The starting design is a nanobody (VHH) of 124 residues, modelled against a glutaredoxin family protein from Planctomycetota. The target sequence may be a single domain of that protein.

Target: MKIRIYSRQGCHLCEHAIDLVQSFRDDSEVVDVDSDPELIAQYGHRVPVIEIDGQSVLEGRIDESNVRRVLAEH

Starting design: QVQLQESGGGLVQAGGSLKLSCTASGLTSNIVYMGWFRQIARKKREFVASIWIRDGDINYLDSVKGRFIISRDDAKNTLYLQMNSLKPEDTAVYYCAAVVEYRVGGGREYHAYWGQGTQVTVSS

This is the structural model for those sequences.
Amino acid sequence: MKIRIYSRQGCHLCEHAIDLVQSFRDDSEVVDVDSDPELIAQYGHRVPVIEIDGQSVLEGRIDESNVRRVLAEH
Amino acid sequence: QVQLQESGGGLVQAGGSLKLSCTASGLTSNIVYMGWFRQIARKKREFVASIWIRDGDINYLDSVKGRFIISRDDAKNTLYLQMNSLKPEDTAVYYCAAVVEYRVGGGREYHAYWGQGTQVTVSS
């Protein structure tokens, strides 16, 4: 199971989502969309975006119960 | 479609200032993001500063924070980067980028556009 967290600089919701997901899975990858306008185009308006095995499972305002659910489903 | 044209680059002494401009033309009302990026020789293009148009959220690369100021003139569809206290490590080709929102069916698509770049050279 590969977990990616798409994030941008200065995004407090992103910081919360990263801390939360990494409390369950410290092997999750954080991808900074600000480094690439194509990633900004795809994800920048949606951040934070959590992907599991390439599938978007959560975005925006993310809470602990939703993270537990999506991790259990995979 | 959006076209971006940068200007204002040049040669400046360390400690000096330059102001970059980026004029957008085309479907400018649908721009949701504009930003400045730079290409230092033999390195990947890096983020410098951005503005999210609809909510006004502004972000800076940590190393330029307090020295560079991003701003926008809505009437002229022009993005600016005021660069103060320039250092030799700021030497790069500076690119303007924009992200445009398009409505497609029941959803939305987003596309990135780039300018051609303008050279900034800071001599010691």

Residues are numbered sequentially along each chain, not by an antibody scheme. All structures are models, and every gain, loss or retention of binding described here is calculated, not measured.

The nanobody sits against a largely helical patch of the target. Its framework residues Phe37 and Trp114, with Ala97 and Ala112 of CDR3, gather around the target's Pro37, while framework Phe47 lies against the target's Asp34. Tyr33 of CDR1 meets the target's Ile40. In CDR3, Val99 covers the target's Ile40 and Ala41, and Tyr110 its Ala41 and His45. CDR2 reaches a neighbouring target loop, where Asp57 forms a salt bridge with Arg8 and Asn59 rests against Gln9. Trp52, also in CDR2, spans the target's Arg8, Ile40, Gly44 and His45.

Each design carries one swap in the binder and is compared with the template, the best design up to that point, which is initially the starting design.

The first design is Ile58Thr, at a CDR2 position that makes no consistent contact with the target. Computed binding is essentially unchanged, and the template stays. The threonine does not engage the target either, which probably explains why a smaller, more polar side chain matters so little here.

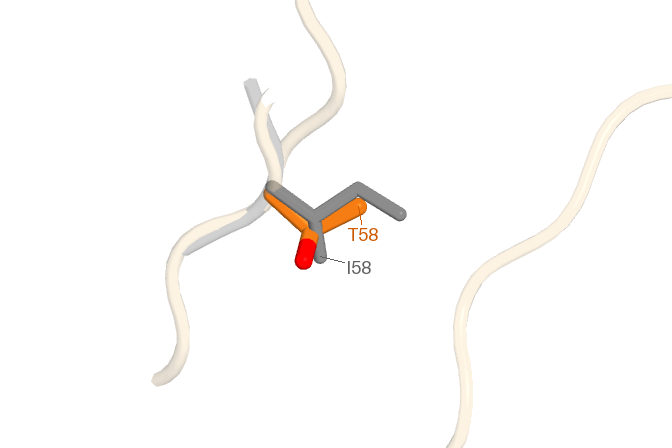
Ile58Thr, with the old binder laid onto the new pose and no target residue near enough to draw; in close-ups the old side chain is gray, the new one orange and target residues blue. The close-ups each come from a single predicted structure, whose polar contacts are dashed; the discussion ignores those that don't recur across predictions.

Asp57Thr replaces the CDR2 aspartate that pairs with the target's Arg8. Predicted binding holds steady, so the swap is not carried forward. The neutral threonine only grazes the target's Arg8 and Gln9. The salt bridge seems to contribute little net energy, as is common when charged groups must give up water to pair.

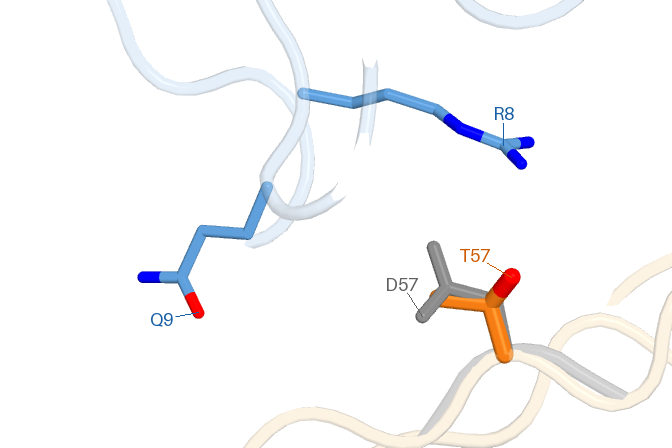
Asp57Thr with target Arg8 and Gln9, the old binder laid onto the new pose.

In CDR3, His111Ala trims a side chain that only brushes the target's Ala41. The design is predicted to bind about as well as the template, which is retained. Alanine keeps the same marginal contact, suggesting that the imidazole ring adds little to the interface.

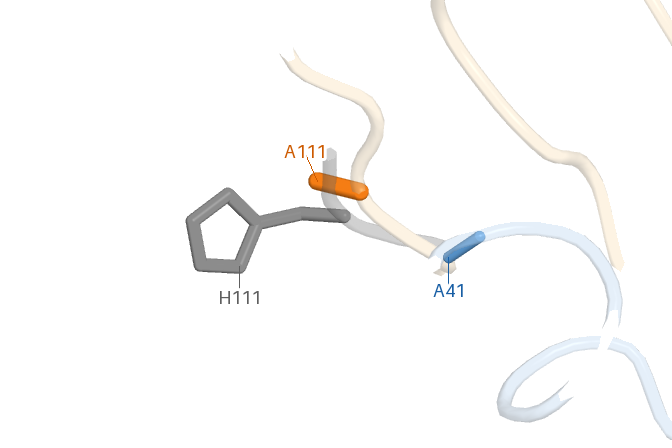
His111Ala beside target Ala41.

Tyr33Lys changes the CDR1 residue that lies against the target's Ile40. Predicted binding is much weaker, and the swap is discarded. The variant cannot be placed reliably on the target, so its contacts are unknown. A flexible, positively charged side chain is probably a poor substitute for an aromatic ring beside a hydrophobic isoleucine.

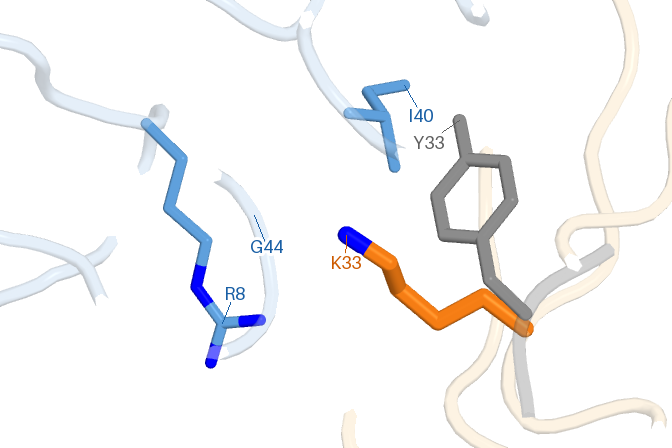
Tyr33Lys laid onto the earlier design's pose, with target Arg8, Ile40 and Gly44.

Tyr110Leu puts an aliphatic side chain in place of the CDR3 ring that covers the target's Ala41 and His45. Computed binding stays about level, and the template is unchanged. Leucine keeps both partners and also reaches the target's Ile40 and Gly44. Elsewhere, the binder's Phe37 gains the target's Ser35 and Asp36, and Trp52 trades the target's Gly44 for Asp34, while the binder's Val99 loses the target's Ala41. These gains and losses may roughly cancel.

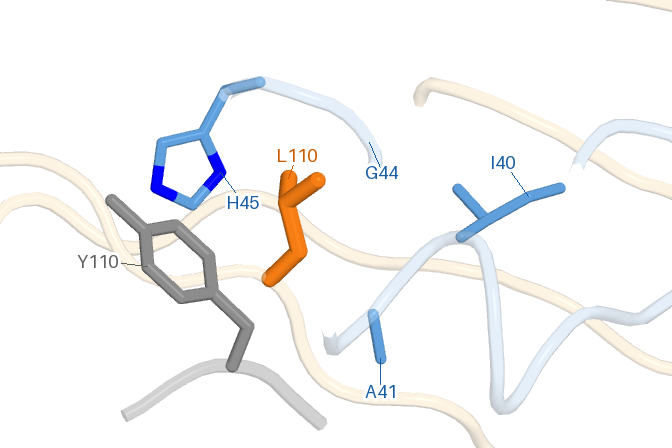
Tyr110Leu with target Ile40, Ala41, Gly44 and His45.

Asp57Pro returns to the CDR2 residue that bridges to the target's Arg8. The swap is predicted to leave the complex about as stable as before and is not kept. Proline has no lasting contact with the target, although the binder's Phe37 picks up the target's Ser35. Like the threonine result, this suggests that the salt bridge from position 57 is dispensable.

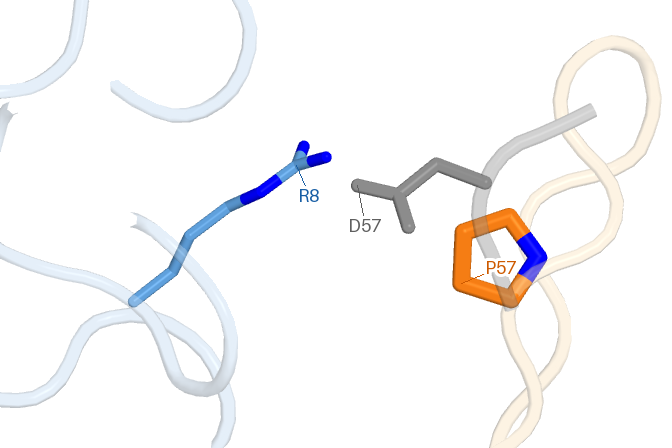
Asp57Pro near target Arg8.

Tyr110Met offers a flexible, sulfur-containing side chain where tyrosine meets the target's Ala41 and His45. Predicted binding is comparable to that of the template, which remains in place. Methionine contacts the same residues, and the binder's Phe37 again gains the target's Ser35. In this background, nonpolar coverage of the helix appears to be enough.

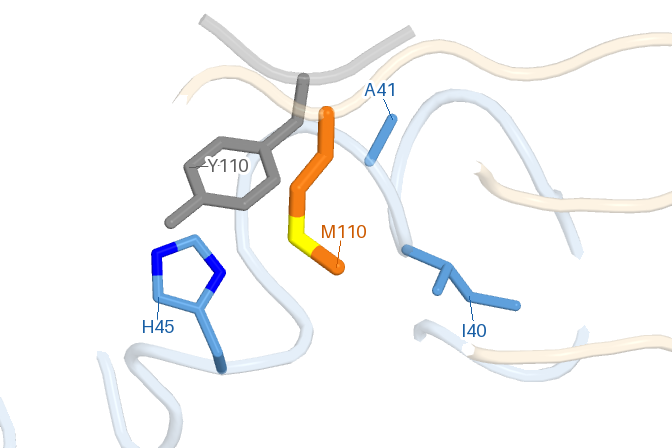
Tyr110Met with target Ile40, Ala41 and His45.

Tyr33Trp enlarges the CDR1 ring that rests on the target's Ile40. This design is predicted to bind better and becomes the template. Tryptophan keeps that contact and extends to the target's Pro37, while the binder's Phe37 gains the target's Ser35. The last contact also appears in designs with no predicted benefit, so the likelier cause is the broad indole, which covers proline and isoleucine together. That reading also fits the poor result with lysine.

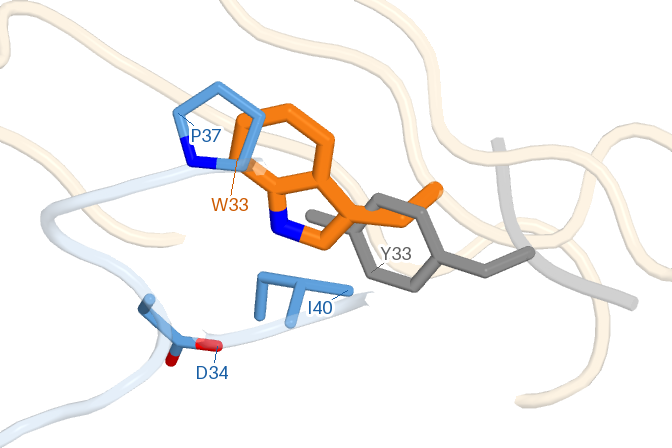
Tyr33Trp with target Asp34, Pro37 and Ile40.

With Trp33 in place, Asp57Ser shortens and neutralizes the CDR2 side chain paired with the target's Arg8. Computed binding goes up sharply, and this design, Tyr33Trp/Asp57Ser, is the new template. Serine itself only skims the target's Arg8, and the gains lie elsewhere. The binder's Trp33 and Ser50 now hydrogen bond to the target's Asp34, and the binder's Trp52 reaches the target's Val33.

The small serine may let the binder settle more closely around the target's Asp34. Loss of the charge is not a sufficient explanation, since threonine and proline also remove it without a predicted gain. Those swaps were made alongside Tyr33, however, so the benefit could depend on serine itself, on its combination with Trp33, or on both.

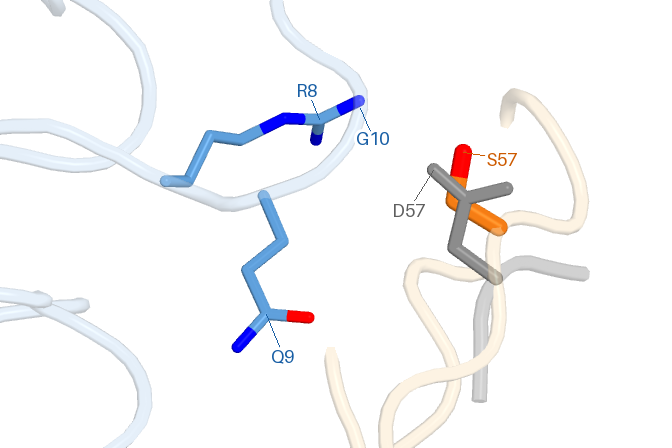
Asp57Ser with target Arg8, Gln9 and Gly10.

Trp52Phe reduces the CDR2 ring that now contacts the target's Arg8, Val33, Asp34, Ile40 and Gly44 and hydrogen bonds to that aspartate. The swap is predicted to destabilize the complex severely and is dropped. No dependable binding geometry emerges. Phenylalanine has less surface than tryptophan and no ring NH to donate a hydrogen bond, and either deficit could be responsible.

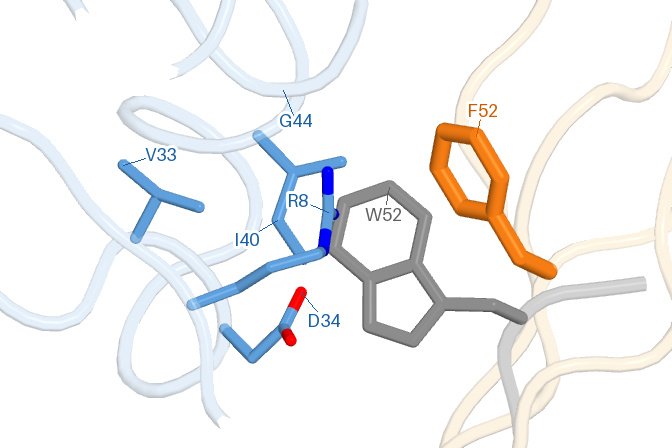
Trp52Phe with target Arg8, Val33, Asp34, Ile40 and Gly44.

At the base of CDR3, Ala97Tyr introduces a large ring where a methyl group touches the target's Pro37. The design is predicted to bind far worse, so alanine stays. The model gives no trustworthy placement for the complex. Several binder side chains already surround this proline, and there is probably no room for a tyrosine among them.

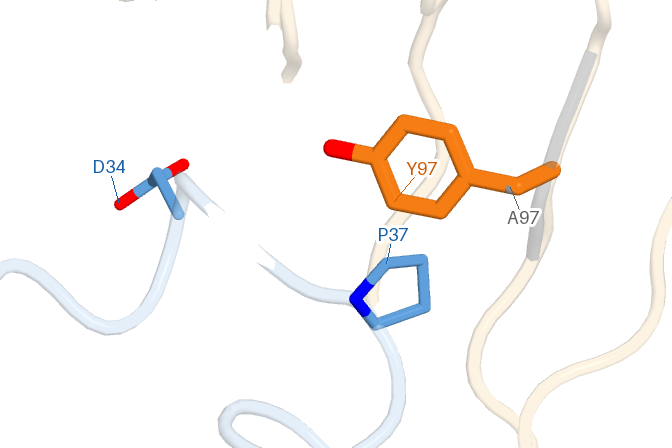
Ala97Tyr laid onto the earlier design's pose, with target Asp34 and Pro37.

Asp55Gly removes a CDR2 side chain that, in the current template, forms a salt bridge with the target's Arg8. Computed binding goes down steeply, and the template stands. Glycine makes no stable contact with the target. The hydrogen bonds from the binder's Trp33 and Ser50 to the target's Asp34 also disappear, as does the contact between the binder's Trp52 and the target's Val33. With Asp57 gone, Asp55 may be what anchors CDR2 to the arginine, though the added flexibility of glycine could also unsettle the loop.

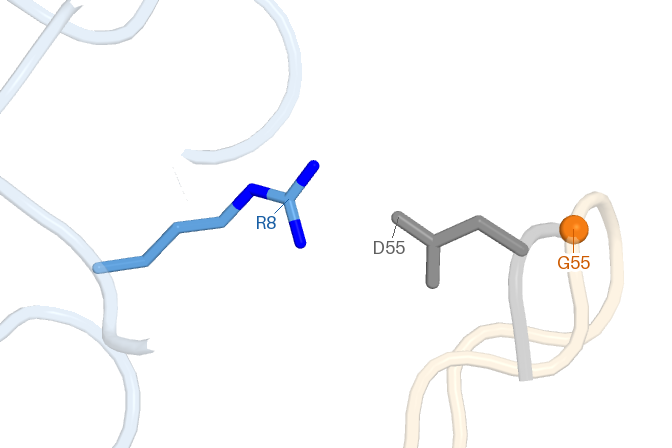
Asp55Gly near target Arg8.

Tyr110Leu is next made on the Tyr33Trp/Asp57Ser template, where the tyrosine still lies over the target's Ala41 and His45. Here predicted binding is far weaker, and the swap is rejected. Leucine contacts the target's Ala41 and Gln42 but not His45. The binder's Trp33 and Ser50 lose their hydrogen bonds to the target's Asp34, and the binder's Phe37 loses the target's Asp36. The same swap is neutral in the starting design, which suggests that the hydrogen-bonded arrangement is more sensitive to how CDR3 sits on the helix.

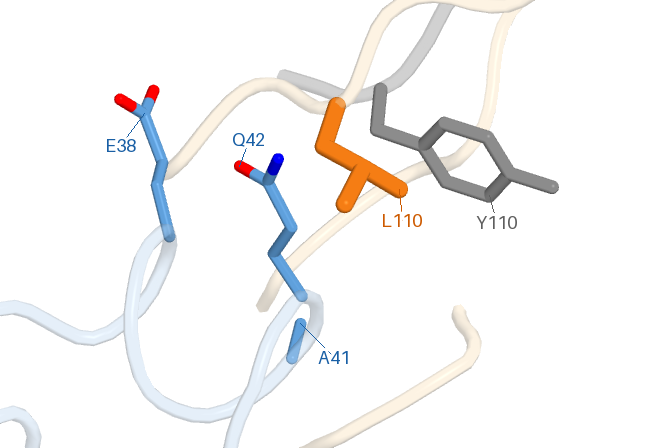
Tyr110Leu with target Glu38, Ala41 and Gln42, the old binder laid onto the new pose.

Tyr110Ile places a β-branched side chain at the same contact with the target's Ala41 and His45. In the prediction it scores far below the template and is not adopted. Isoleucine still touches both residues, so the contacts do not explain the drop. Its shape may suit this surface less well than a flat ring does.

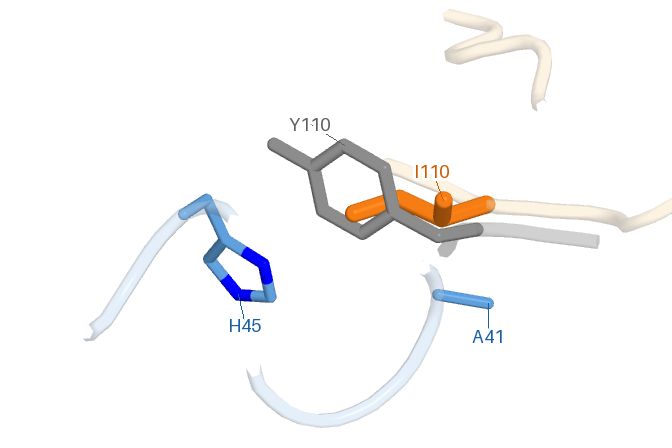
Tyr110Ile with target Ala41 and His45.

Tyr110Phe removes only the hydroxyl from the ring that covers the target's Ala41 and His45. Computed binding is about the same, and the template keeps its tyrosine. Phenylalanine preserves both contacts. Taken with the leucine and isoleucine results, this suggests that the current template depends on the aromatic ring and has little need of the hydroxyl.

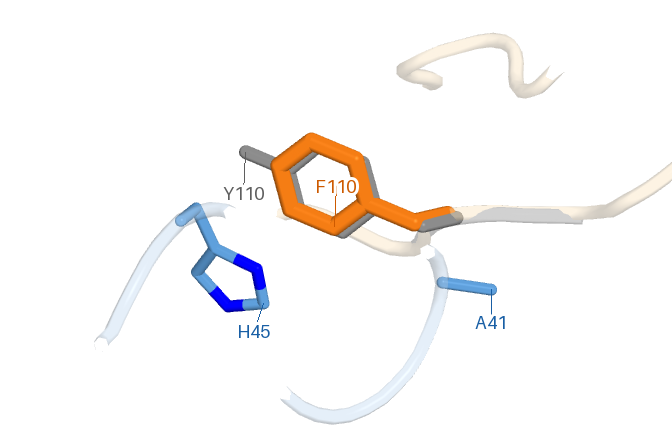
Tyr110Phe with target Ala41 and His45.

Val99Arg alters a CDR3 residue nestled against the target's Pro37, Ile40 and Ala41. The design is predicted to bind much worse and is set aside. Its position on the target is too uncertain to assign contacts. A long, charged arginine probably fits poorly in a nonpolar space that suits a compact valine, even with the target's acidic Asp36 and Glu38 nearby.

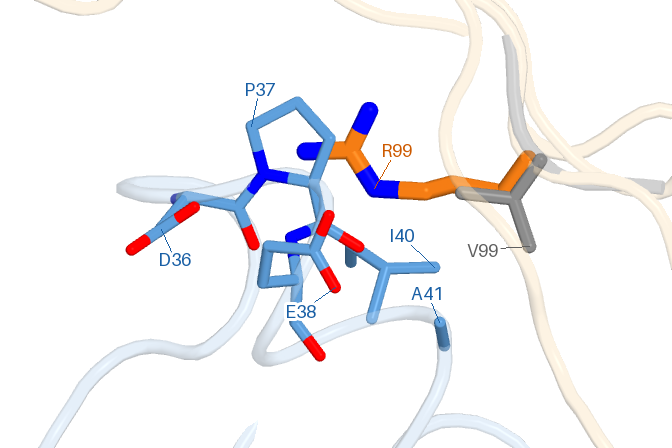
Val99Arg laid onto the earlier design's pose, with target Asp36, Pro37, Glu38, Ile40 and Ala41.

The best design overall is Tyr33Trp/Asp57Ser. It is predicted to bind far better than the starting design, and its modelled interface is of moderate confidence.

Final design: QVQLQESGGGLVQAGGSLKLSCTASGLTSNIVWMGWFRQIARKKREFVASIWIRDGSINYLDSVKGRFIISRDDAKNTLYLQMNSLKPEDTAVYYCAAVVEYRVGGGREYHAYWGQGTQVTVSS

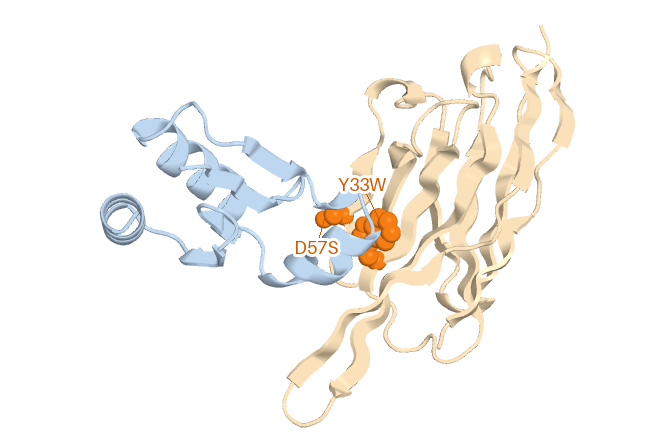
The whole final complex, with the target pale blue, the binder pale orange and the side chains that differ from the start as orange spheres.

The predictions favor a binder that covers the target's nonpolar Pro37, Ile40 and Ala41 with closely fitted hydrophobic side chains. Tryptophan is the best residue tried at binder position 33, and the compact Ala97 and Val99 are preferred to the larger replacements tested. The binder's Phe37, Ala112 and Trp114 complete the enclosure of the proline, though they are not varied here. Over the target's Ala41 and His45, the final template prefers an aromatic ring at binder position 110, either tyrosine or phenylalanine.

On the polar side, the predictions favor hydrogen bonds to the target's Asp34, supplied by the binder's Trp33, Ser50, Trp52 and Asn59. Trp52 also provides broad contact from the target's Arg8 to its Gly44. That arginine is best served by an aspartate at binder position 55, with a small, neutral serine at 57. Binder positions 58 and 111 tolerate the swaps tried in the starting design. The changes predicted to be costly are a long cationic side chain at binder position 33 or 99, a bulky ring at 97, a smaller ring at 52, glycine at 55 and, once Trp33 and Ser57 are present, leucine or isoleucine at 110.